# Side-chain preferences at a nanobody–ferredoxin interface

## The starting interface

The starting design was a nanobody (VHH) that sat against a cyanobacterial ferredoxin using its framework and all three CDR loops. Every structure and effect described here was predicted computationally, and binding was never measured.

Target sequence: MGKSILNGDVMGYTIIANTCEGIGDCIDACPVACIYPGSGKNAKDTDWNWIDFTSCIDCGICLQVCPVEGAILSEERPDLQKTNA

Starting nanobody, numbered sequentially along the chain: QVQLQESGGGLVQAGGSLRLSCTVSGRIYSDDSMGWFRQAAGKGREFVAAMKWEDGTTYHTDSVKGRFTISKDSAKNTMYLQMNSLKPEDTAVYYCAHWTVDRYGGSYRVTTNWGQGTQVTVSS

In silico complex, binder last:
Amino acid sequence: MGKSILNGDVMGYTIIANTCEGIGDCIDACPVACIYPGSGKNAKDTDWNWIDFTSCIDCGICLQVCPVEGAILSEERPDLQKTNA
Amino acid sequence: QVQLQESGGGLVQAGGSLRLSCTVSGRIYSDDSMGWFRQAAGKGREFVAAMKWEDGTTYHTDSVKGRFTISKDSAKNTMYLQMNSLKPEDTAVYYCAHWTVDRYGGSYRVTTNWGQGTQVTVSS
């Protein structure tokens, strides 16, 4: 199992590609280094980052440190880690 | 696969302290991380703290910063969670976790191993 579930709920985290501003606090704060720079610019014409969901330990530190309100969701949304969505 | 044994849980009054231990049987690699999650009755499991094993970098969720400290004794293959200024809200089963972090082509793969848990109960 790539994720551990004790009572049936799975928490995940998503960086919304087009809301992210590429600041990188999330990359620096990840305990397992599962957050990477995305390619090119997003719809805001900024850099952006994304989470490898298979490696994420669901710790939520990325959400805690991100200065951009609303850029990180506490659920897995692969559809939102794309700049042309 | 490593095996994890937690100890140190118990009953304590609010404002008190406990130290949890997690002893690892098996090899811990330099890119591995270890940490603690907790689960209160009727709630989902939540992250408490983690550390990268080699360099000792630590991470704490906001609700425990300044009160809980994660640390290690590498010679004993043991990780600790020092819990000070305990609150009734800290009542939960605390689980030791070990994450194997493997590099491949600039990417990481993470595998999780869990302990059996130790109960911490903080009375008001």

The binder's CDR1 and CDR2 gathered around target Pro31, while CDR3 lay across target Val32, Tyr36, Ser55 and Ile57. The framework met target Leu6, Cys59 and Ile61 and hydrogen-bonded to Gln64. Each step applied edits to the parent, the best design up to that point, and was judged against it.

## CDR2 and CDR3

The first step, Y59A, removed a CDR2 ring that rested on target Ala29, Cys30 and Pro31. The modelled interaction got weaker, and the variant had no dependable pose. A methyl group probably could not cover the surface that the ring had spanned.

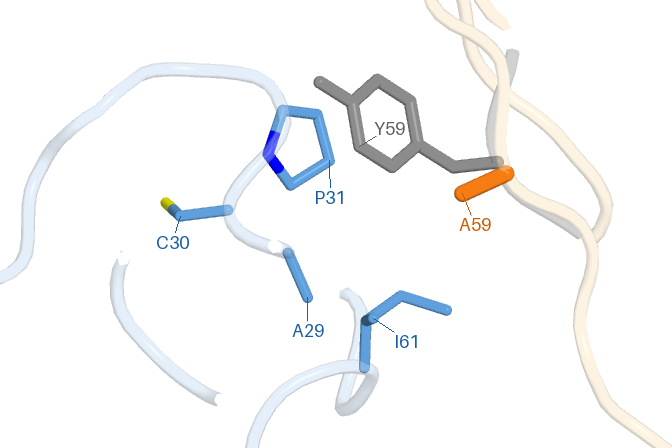
Y59A, overlaid on the parent's pose, beside target Ala29, Cys30, Pro31 and Ile61, with the old side chain gray, the new one orange and target residues blue. In every panel, a dashed line is a polar contact in that particular model; the description keeps to bonds found in a majority of the models.

S107Y changed a CDR3 serine that had no consistent contact with the target. This edit was predicted to boost binding. The tyrosine lay against target Tyr36 and Trp50, apparently exploiting an aromatic patch beyond the serine's reach. The variant became the parent.

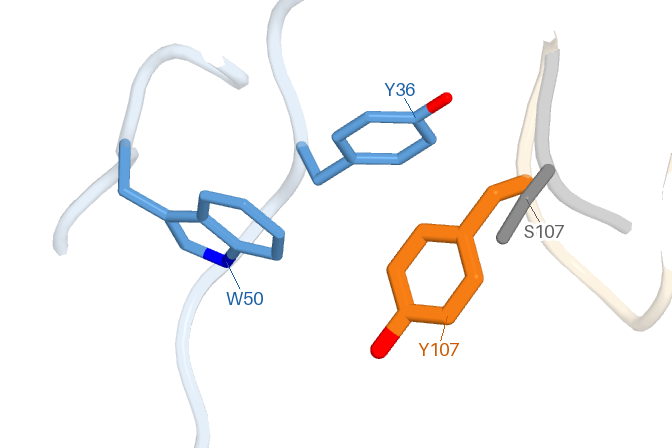
S107Y with target Tyr36 and Trp50.

Y107A/V110Y took that ring away from Tyr36 and Trp50 and enlarged binder Val110, which touched target Val32 and Ser55 and bonded to the latter through its backbone. Predicted binding fell sharply, with no reliable placement of the binder. Lost aromatic contact, crowding at 110 or both could have been responsible.

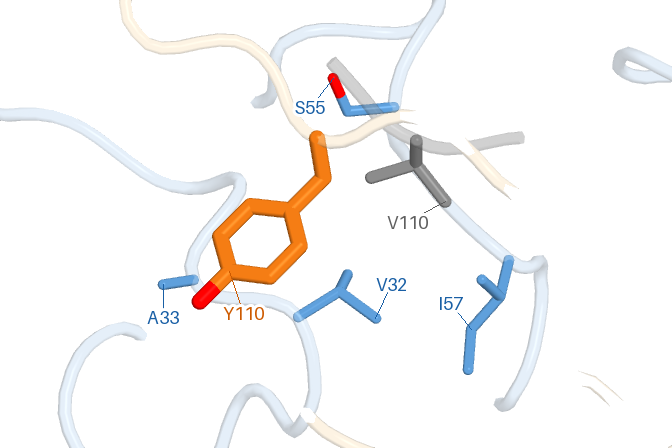
V110Y among target Val32, Ala33, Ser55 and Ile57.

The same positions, with the same contacts, were next edited as Y107W/V110P. The modelled interaction became much weaker, and the pose was uncertain. Proline lacks a backbone NH and tryptophan needs more room than tyrosine, but their effects could not be separated.

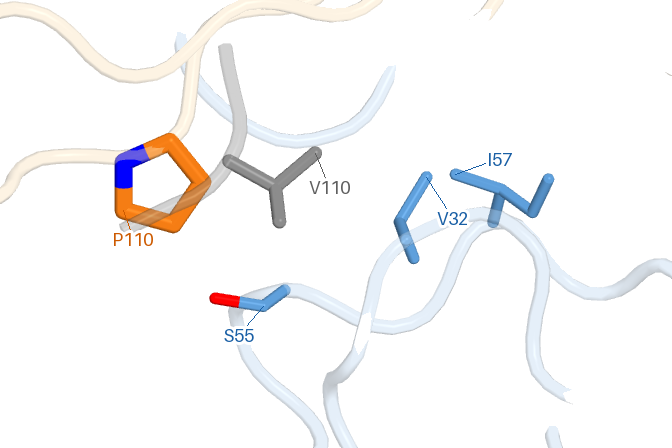
V110P, overlaid on the parent's pose, near target Val32, Ser55 and Ile57.

K52E/W99M replaced the CDR2 lysine lying on target Pro31 and the CDR3 tryptophan covering target Val32 and Ile57. Together the edits were predicted to diminish binding greatly, and no convincing complex emerged. Glutamate may have been unwelcome on an acidic target, and methionine offered less nonpolar surface than the indole.

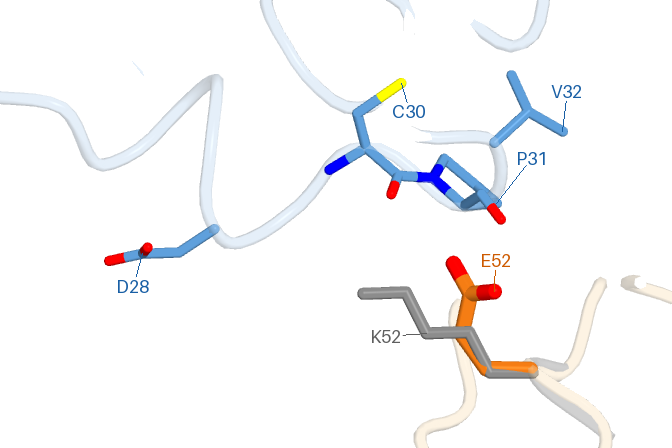
K52E, overlaid on the parent's pose, near target Asp28, Cys30, Pro31 and Val32.

K52Q altered only the lysine on Pro31 and gave a weaker modelled interaction. Glutamine just grazed target Cys30 and Pro31, and the framework lost both Arg45's contact with target Leu6 and Thr61's hydrogen bond to target Gln64. Lysine's long aliphatic stem, and perhaps its charge, seemed to suit this site better.

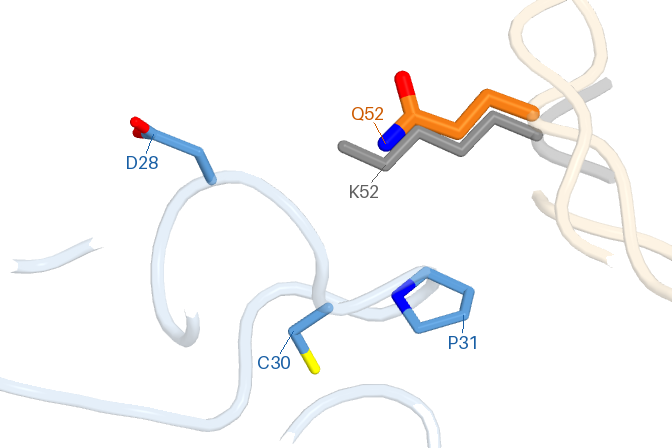
K52Q beside target Asp28, Cys30 and Pro31.

Y108F removed the hydroxyl from a CDR3 tyrosine that touched target Ala33 and made backbone hydrogen bonds to target Tyr36 and Ser55. Predicted binding declined. Phenylalanine kept the Ala33 and Tyr36 interactions, but the Ser55 bond disappeared, as did the framework contacts lost in the previous step. Since the bond involved the binder's backbone, the hydroxyl's influence was presumably indirect.

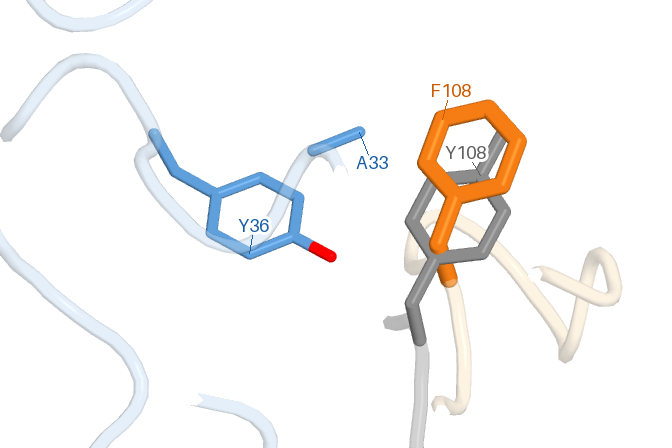
Y108F with target Ala33 and Tyr36.

## The target's Pro31–Val32 loop and its surroundings

In CDR1, S33N replaced a serine hydrogen-bonded to the backbone of target Pro31. The modelled interaction got far weaker, leaving the binder's position unresolved. The longer polar side chain may have fitted poorly so close to the target loop.

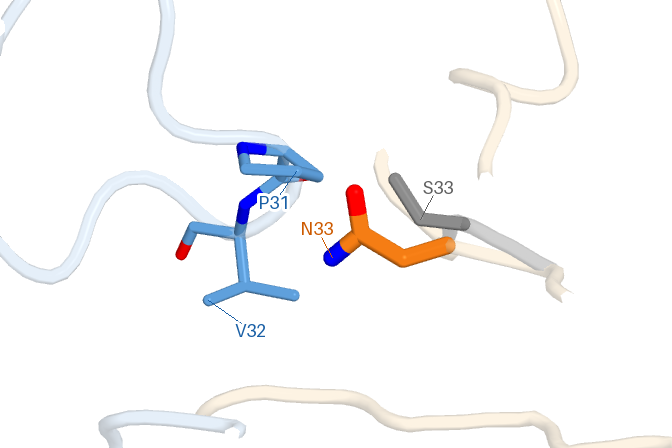
S33N, overlaid on the parent's pose, beside target Pro31 and Val32.

V101P exchanged a CDR3 valine that leaned on target Val32. A large loss of binding was predicted, and no trustworthy pose was found. Proline is also nonpolar, so its restriction of the backbone was a plausible cause.

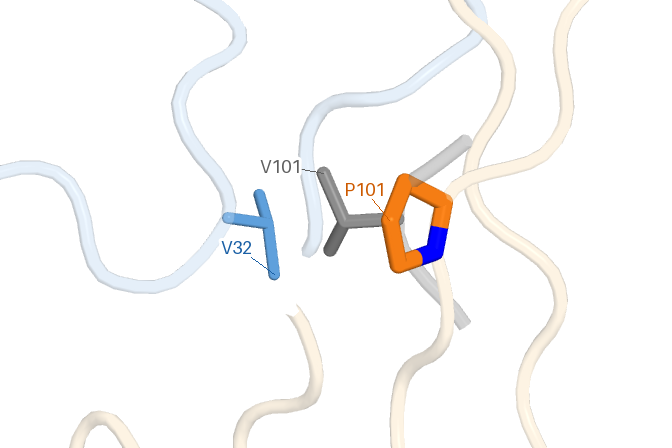
V101P next to target Val32.

Y107S/R109E restored the original serine in place of the ring on target Tyr36 and Trp50, and reversed the charge of an arginine that only brushed target Ser55. The pair was predicted to diminish binding. Neither new residue held a contact, and binder Tyr108 lost its backbone bond to target Tyr36. Given the earlier gain from S107Y, the missing ring probably contributed.

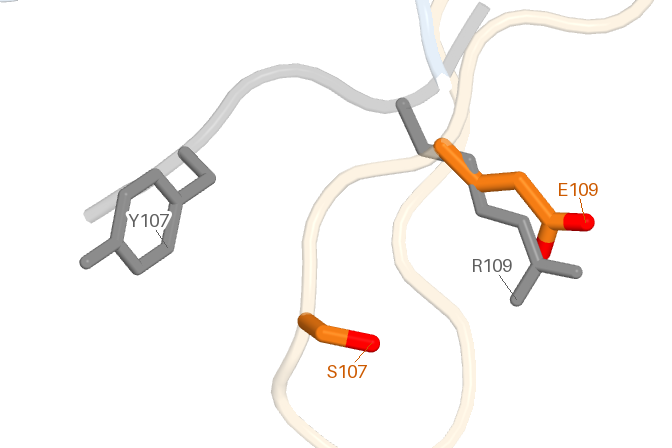
Y107S/R109E, with the parent overlaid on the new pose and no target residue near enough to be drawn.

Y108F/T112V again edited the tyrosine engaging target Ala33, Tyr36 and Ser55, along with a CDR3 threonine that made no lasting contact. The modelled interaction was much weaker and its geometry unreliable. The decline exceeded that of Y108F alone, for reasons the contacts did not reveal.

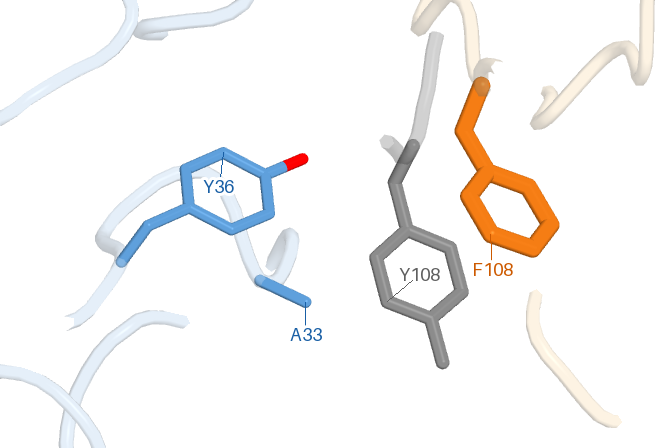
Y108F, overlaid on the parent's pose, near target Ala33 and Tyr36.

Y59L put an aliphatic side chain in place of the CDR2 ring, which in this parent touched target Ala29, Pro31 and Ile61. Predicted binding dropped steeply, and the binder could not be placed with confidence. Taken with Y59A, this suggested that the site needed a broad, flat ring, with hydrophobicity alone being insufficient.

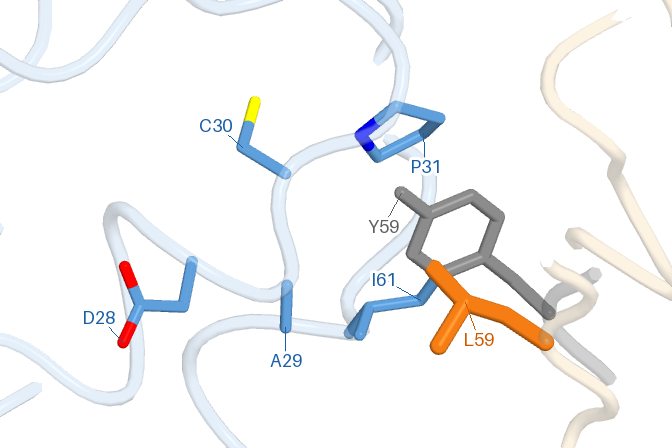
Y59L with target Asp28, Ala29, Cys30, Pro31 and Ile61.

Y107W/Y108L changed both neighbouring tyrosines, the first lying on target Tyr36 and Trp50, the second touching Ala33 and bonding to Tyr36 and Ser55. The modelled interaction got weaker. Without a credible pose, the loss could not be assigned to either edit.

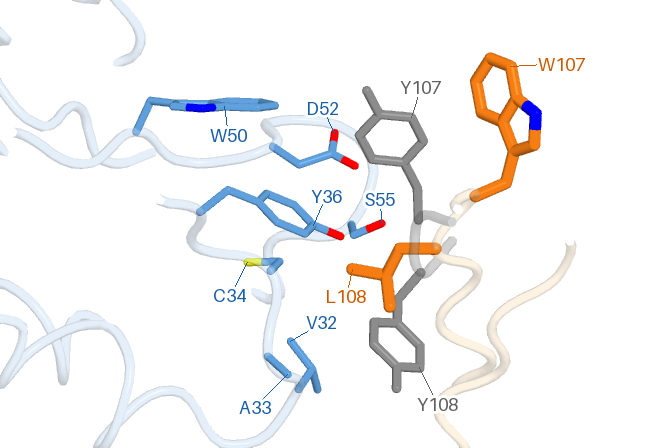
Y107W/Y108L amid target Val32, Ala33, Cys34, Tyr36, Trp50, Asp52 and Ser55.

S33V substituted a nonpolar residue for the serine bonded to the backbone of target Pro31. The modelled interaction got stronger. Valine packed against Pro31, although the binder gave up the contacts of Arg45 with target Leu6, Tyr59 with target Ala29, and Trp99 with target Val32. A compact nonpolar group apparently matched the proline ring better than either serine or asparagine. The edit was carried forward.

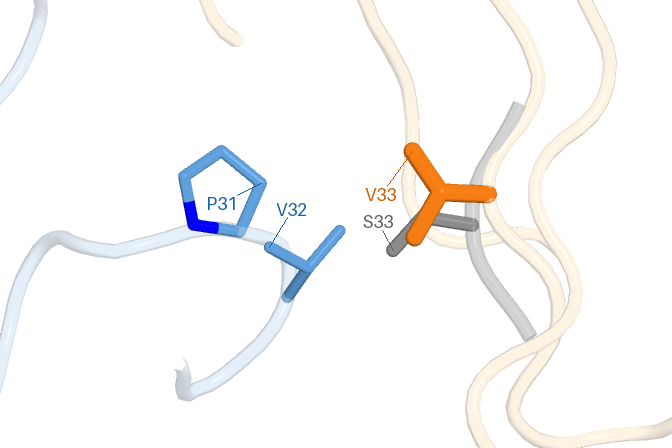
S33V beside target Pro31 and Val32.

## CDR3 along target Ser55

Y108D introduced an acid where the tyrosine touched target Ala33 and made backbone bonds to Tyr36 and Ser55. It was predicted to diminish binding. Only the Ser55 bond remained, suggesting that a carboxylate was a poor partner for the alanine's methyl group.

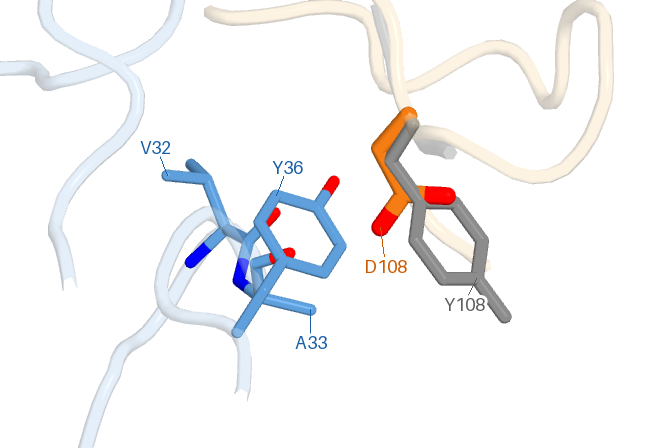
Y108D near target Val32, Ala33 and Tyr36.

V110L lengthened the valine that touched target Val32 and Ser55 and bonded to Ser55 through its backbone. The modelled interaction weakened greatly. Leucine reached both residues but lacked the bond, while binder Val101 left target Val32 and binder Tyr107 left the aromatic patch. The extra length probably pushed CDR3 out of position.

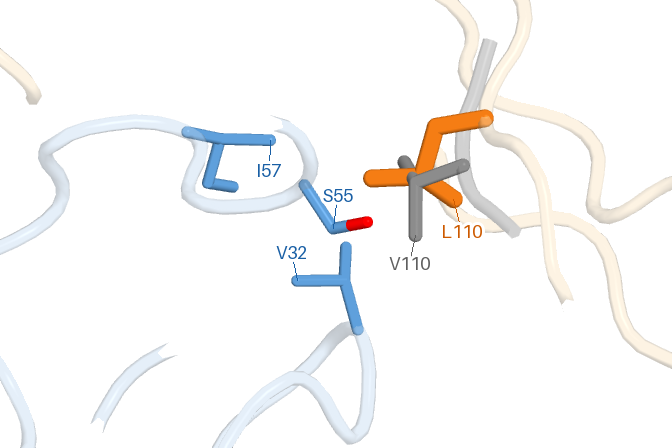
V110L with target Val32, Ser55 and Ile57.

Y108V/V110T replaced both the tyrosine at target Ala33, Tyr36 and Ser55 and the valine at target Val32 and Ser55. The combination was predicted to boost binding. Val108 preserved the tyrosine's packing and backbone bonds, so the ring was not essential to them. Thr110 kept valine's packing and hydrogen-bonded to the Ser55 backbone, plausibly because it offered a hydroxyl on a similar shape. Binder Val33 lost its contact with target Pro31. Neither edit could be credited alone, and both entered the parent.

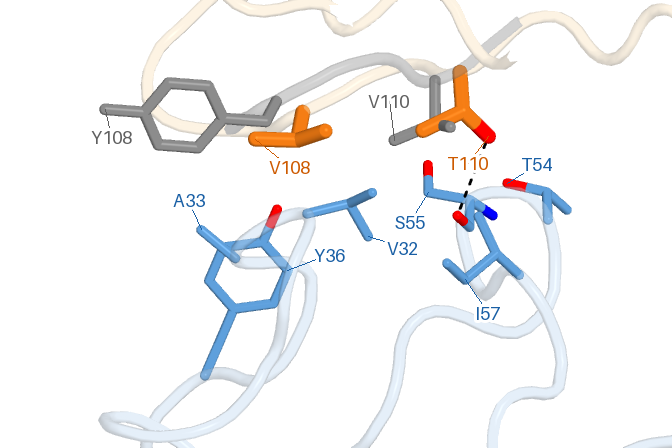
Y108V/V110T among target Val32, Ala33, Tyr36, Thr54, Ser55 and Ile57.

R109E reversed the charge of the arginine skimming target Ser55. Predicted binding was essentially unchanged, and the parent was retained. Glutamate made equally marginal contact, consistent with a peripheral position and with the loss of Tyr107 having driven the Y107S/R109E result.

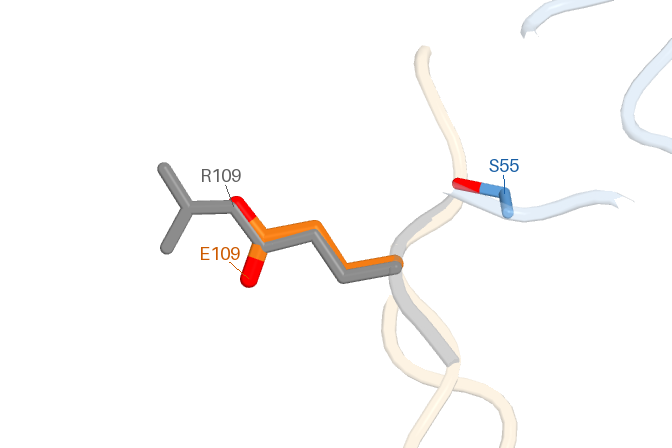
R109E beside target Ser55.

V108N placed an amide where valine touched target Ala33 and made backbone bonds to Tyr36 and Ser55. The modelled interaction became far weaker. The binder shifted, leaving Asn108 only glancing target Thr54. Binder Tyr107 moved from the aromatic patch to target Val32 and Ser55, binder Arg109 bonded to the backbone of target Phe53, and binder Val101 lost target Val32. As with aspartate, a small polar group seemed unable to anchor the loop on Ala33.

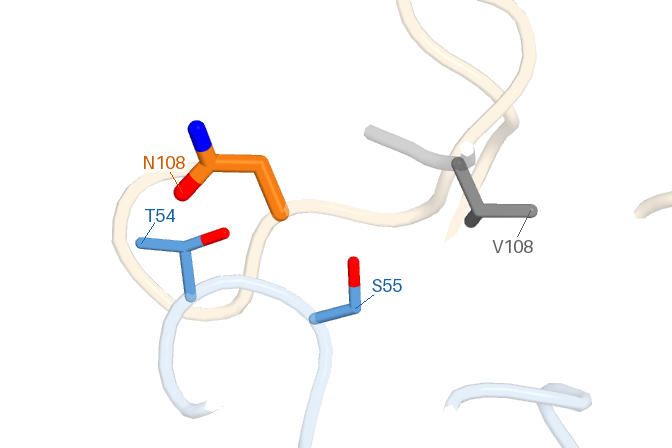
V108N near target Thr54 and Ser55, with the parent overlaid on the new pose.

## The resulting interface

The best design carried S33V/S107Y/Y108V/V110T. Its modelled interaction was much stronger than that of the starting design, although the interface was predicted with only moderate confidence.

Final sequence: QVQLQESGGGLVQAGGSLRLSCTVSGRIYSDDVMGWFRQAAGKGREFVAAMKWEDGTTYHTDSVKGRFTISKDSAKNTMYLQMNSLKPEDTAVYYCAHWTVDRYGGYVRTTTNWGQGTQVTVSS

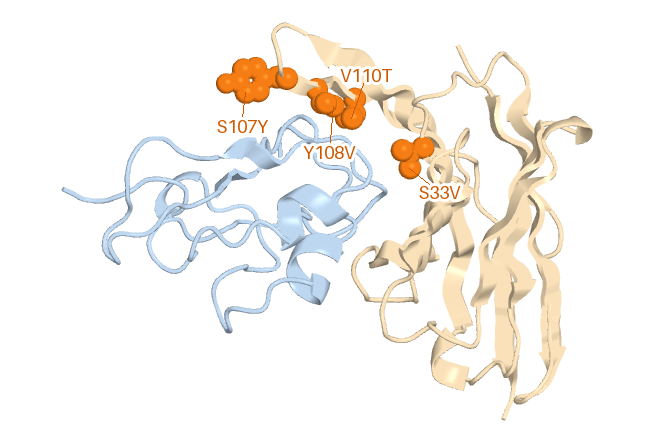
The final complex, with the target pale blue, the binder pale orange and the side chains that differ from the start as orange spheres.

In CDR3, the predictions favored tyrosine at 107 against target Tyr36 and Trp50, and valine at 108 paired with threonine at 110. This pair covered target Val32 and Ala33 and hydrogen-bonded to Tyr36 and Ser55. Binder Val101 and Trp99 supplied nonpolar contact with target Val32 and Ile57, whereas position 109 tolerated either charge.

Around target Pro31, the predictions favored lysine at binder position 52, tyrosine at 59 and a compact valine at 33, although that valine's direct contact did not persist. The unedited framework completed the site, with Phe37, Arg45 and Phe47 on a largely nonpolar surface that included target Leu6, Met11 and Ile61, and binder residues 60 to 62 bonding to target Gln64.

The predictions argued against removing the rings at 59 or 107, replacing Lys52, putting asparagine at 33, and placing aspartate, asparagine or phenylalanine at 108. They also disfavored proline at 101 and side chains larger than valine or threonine at 110.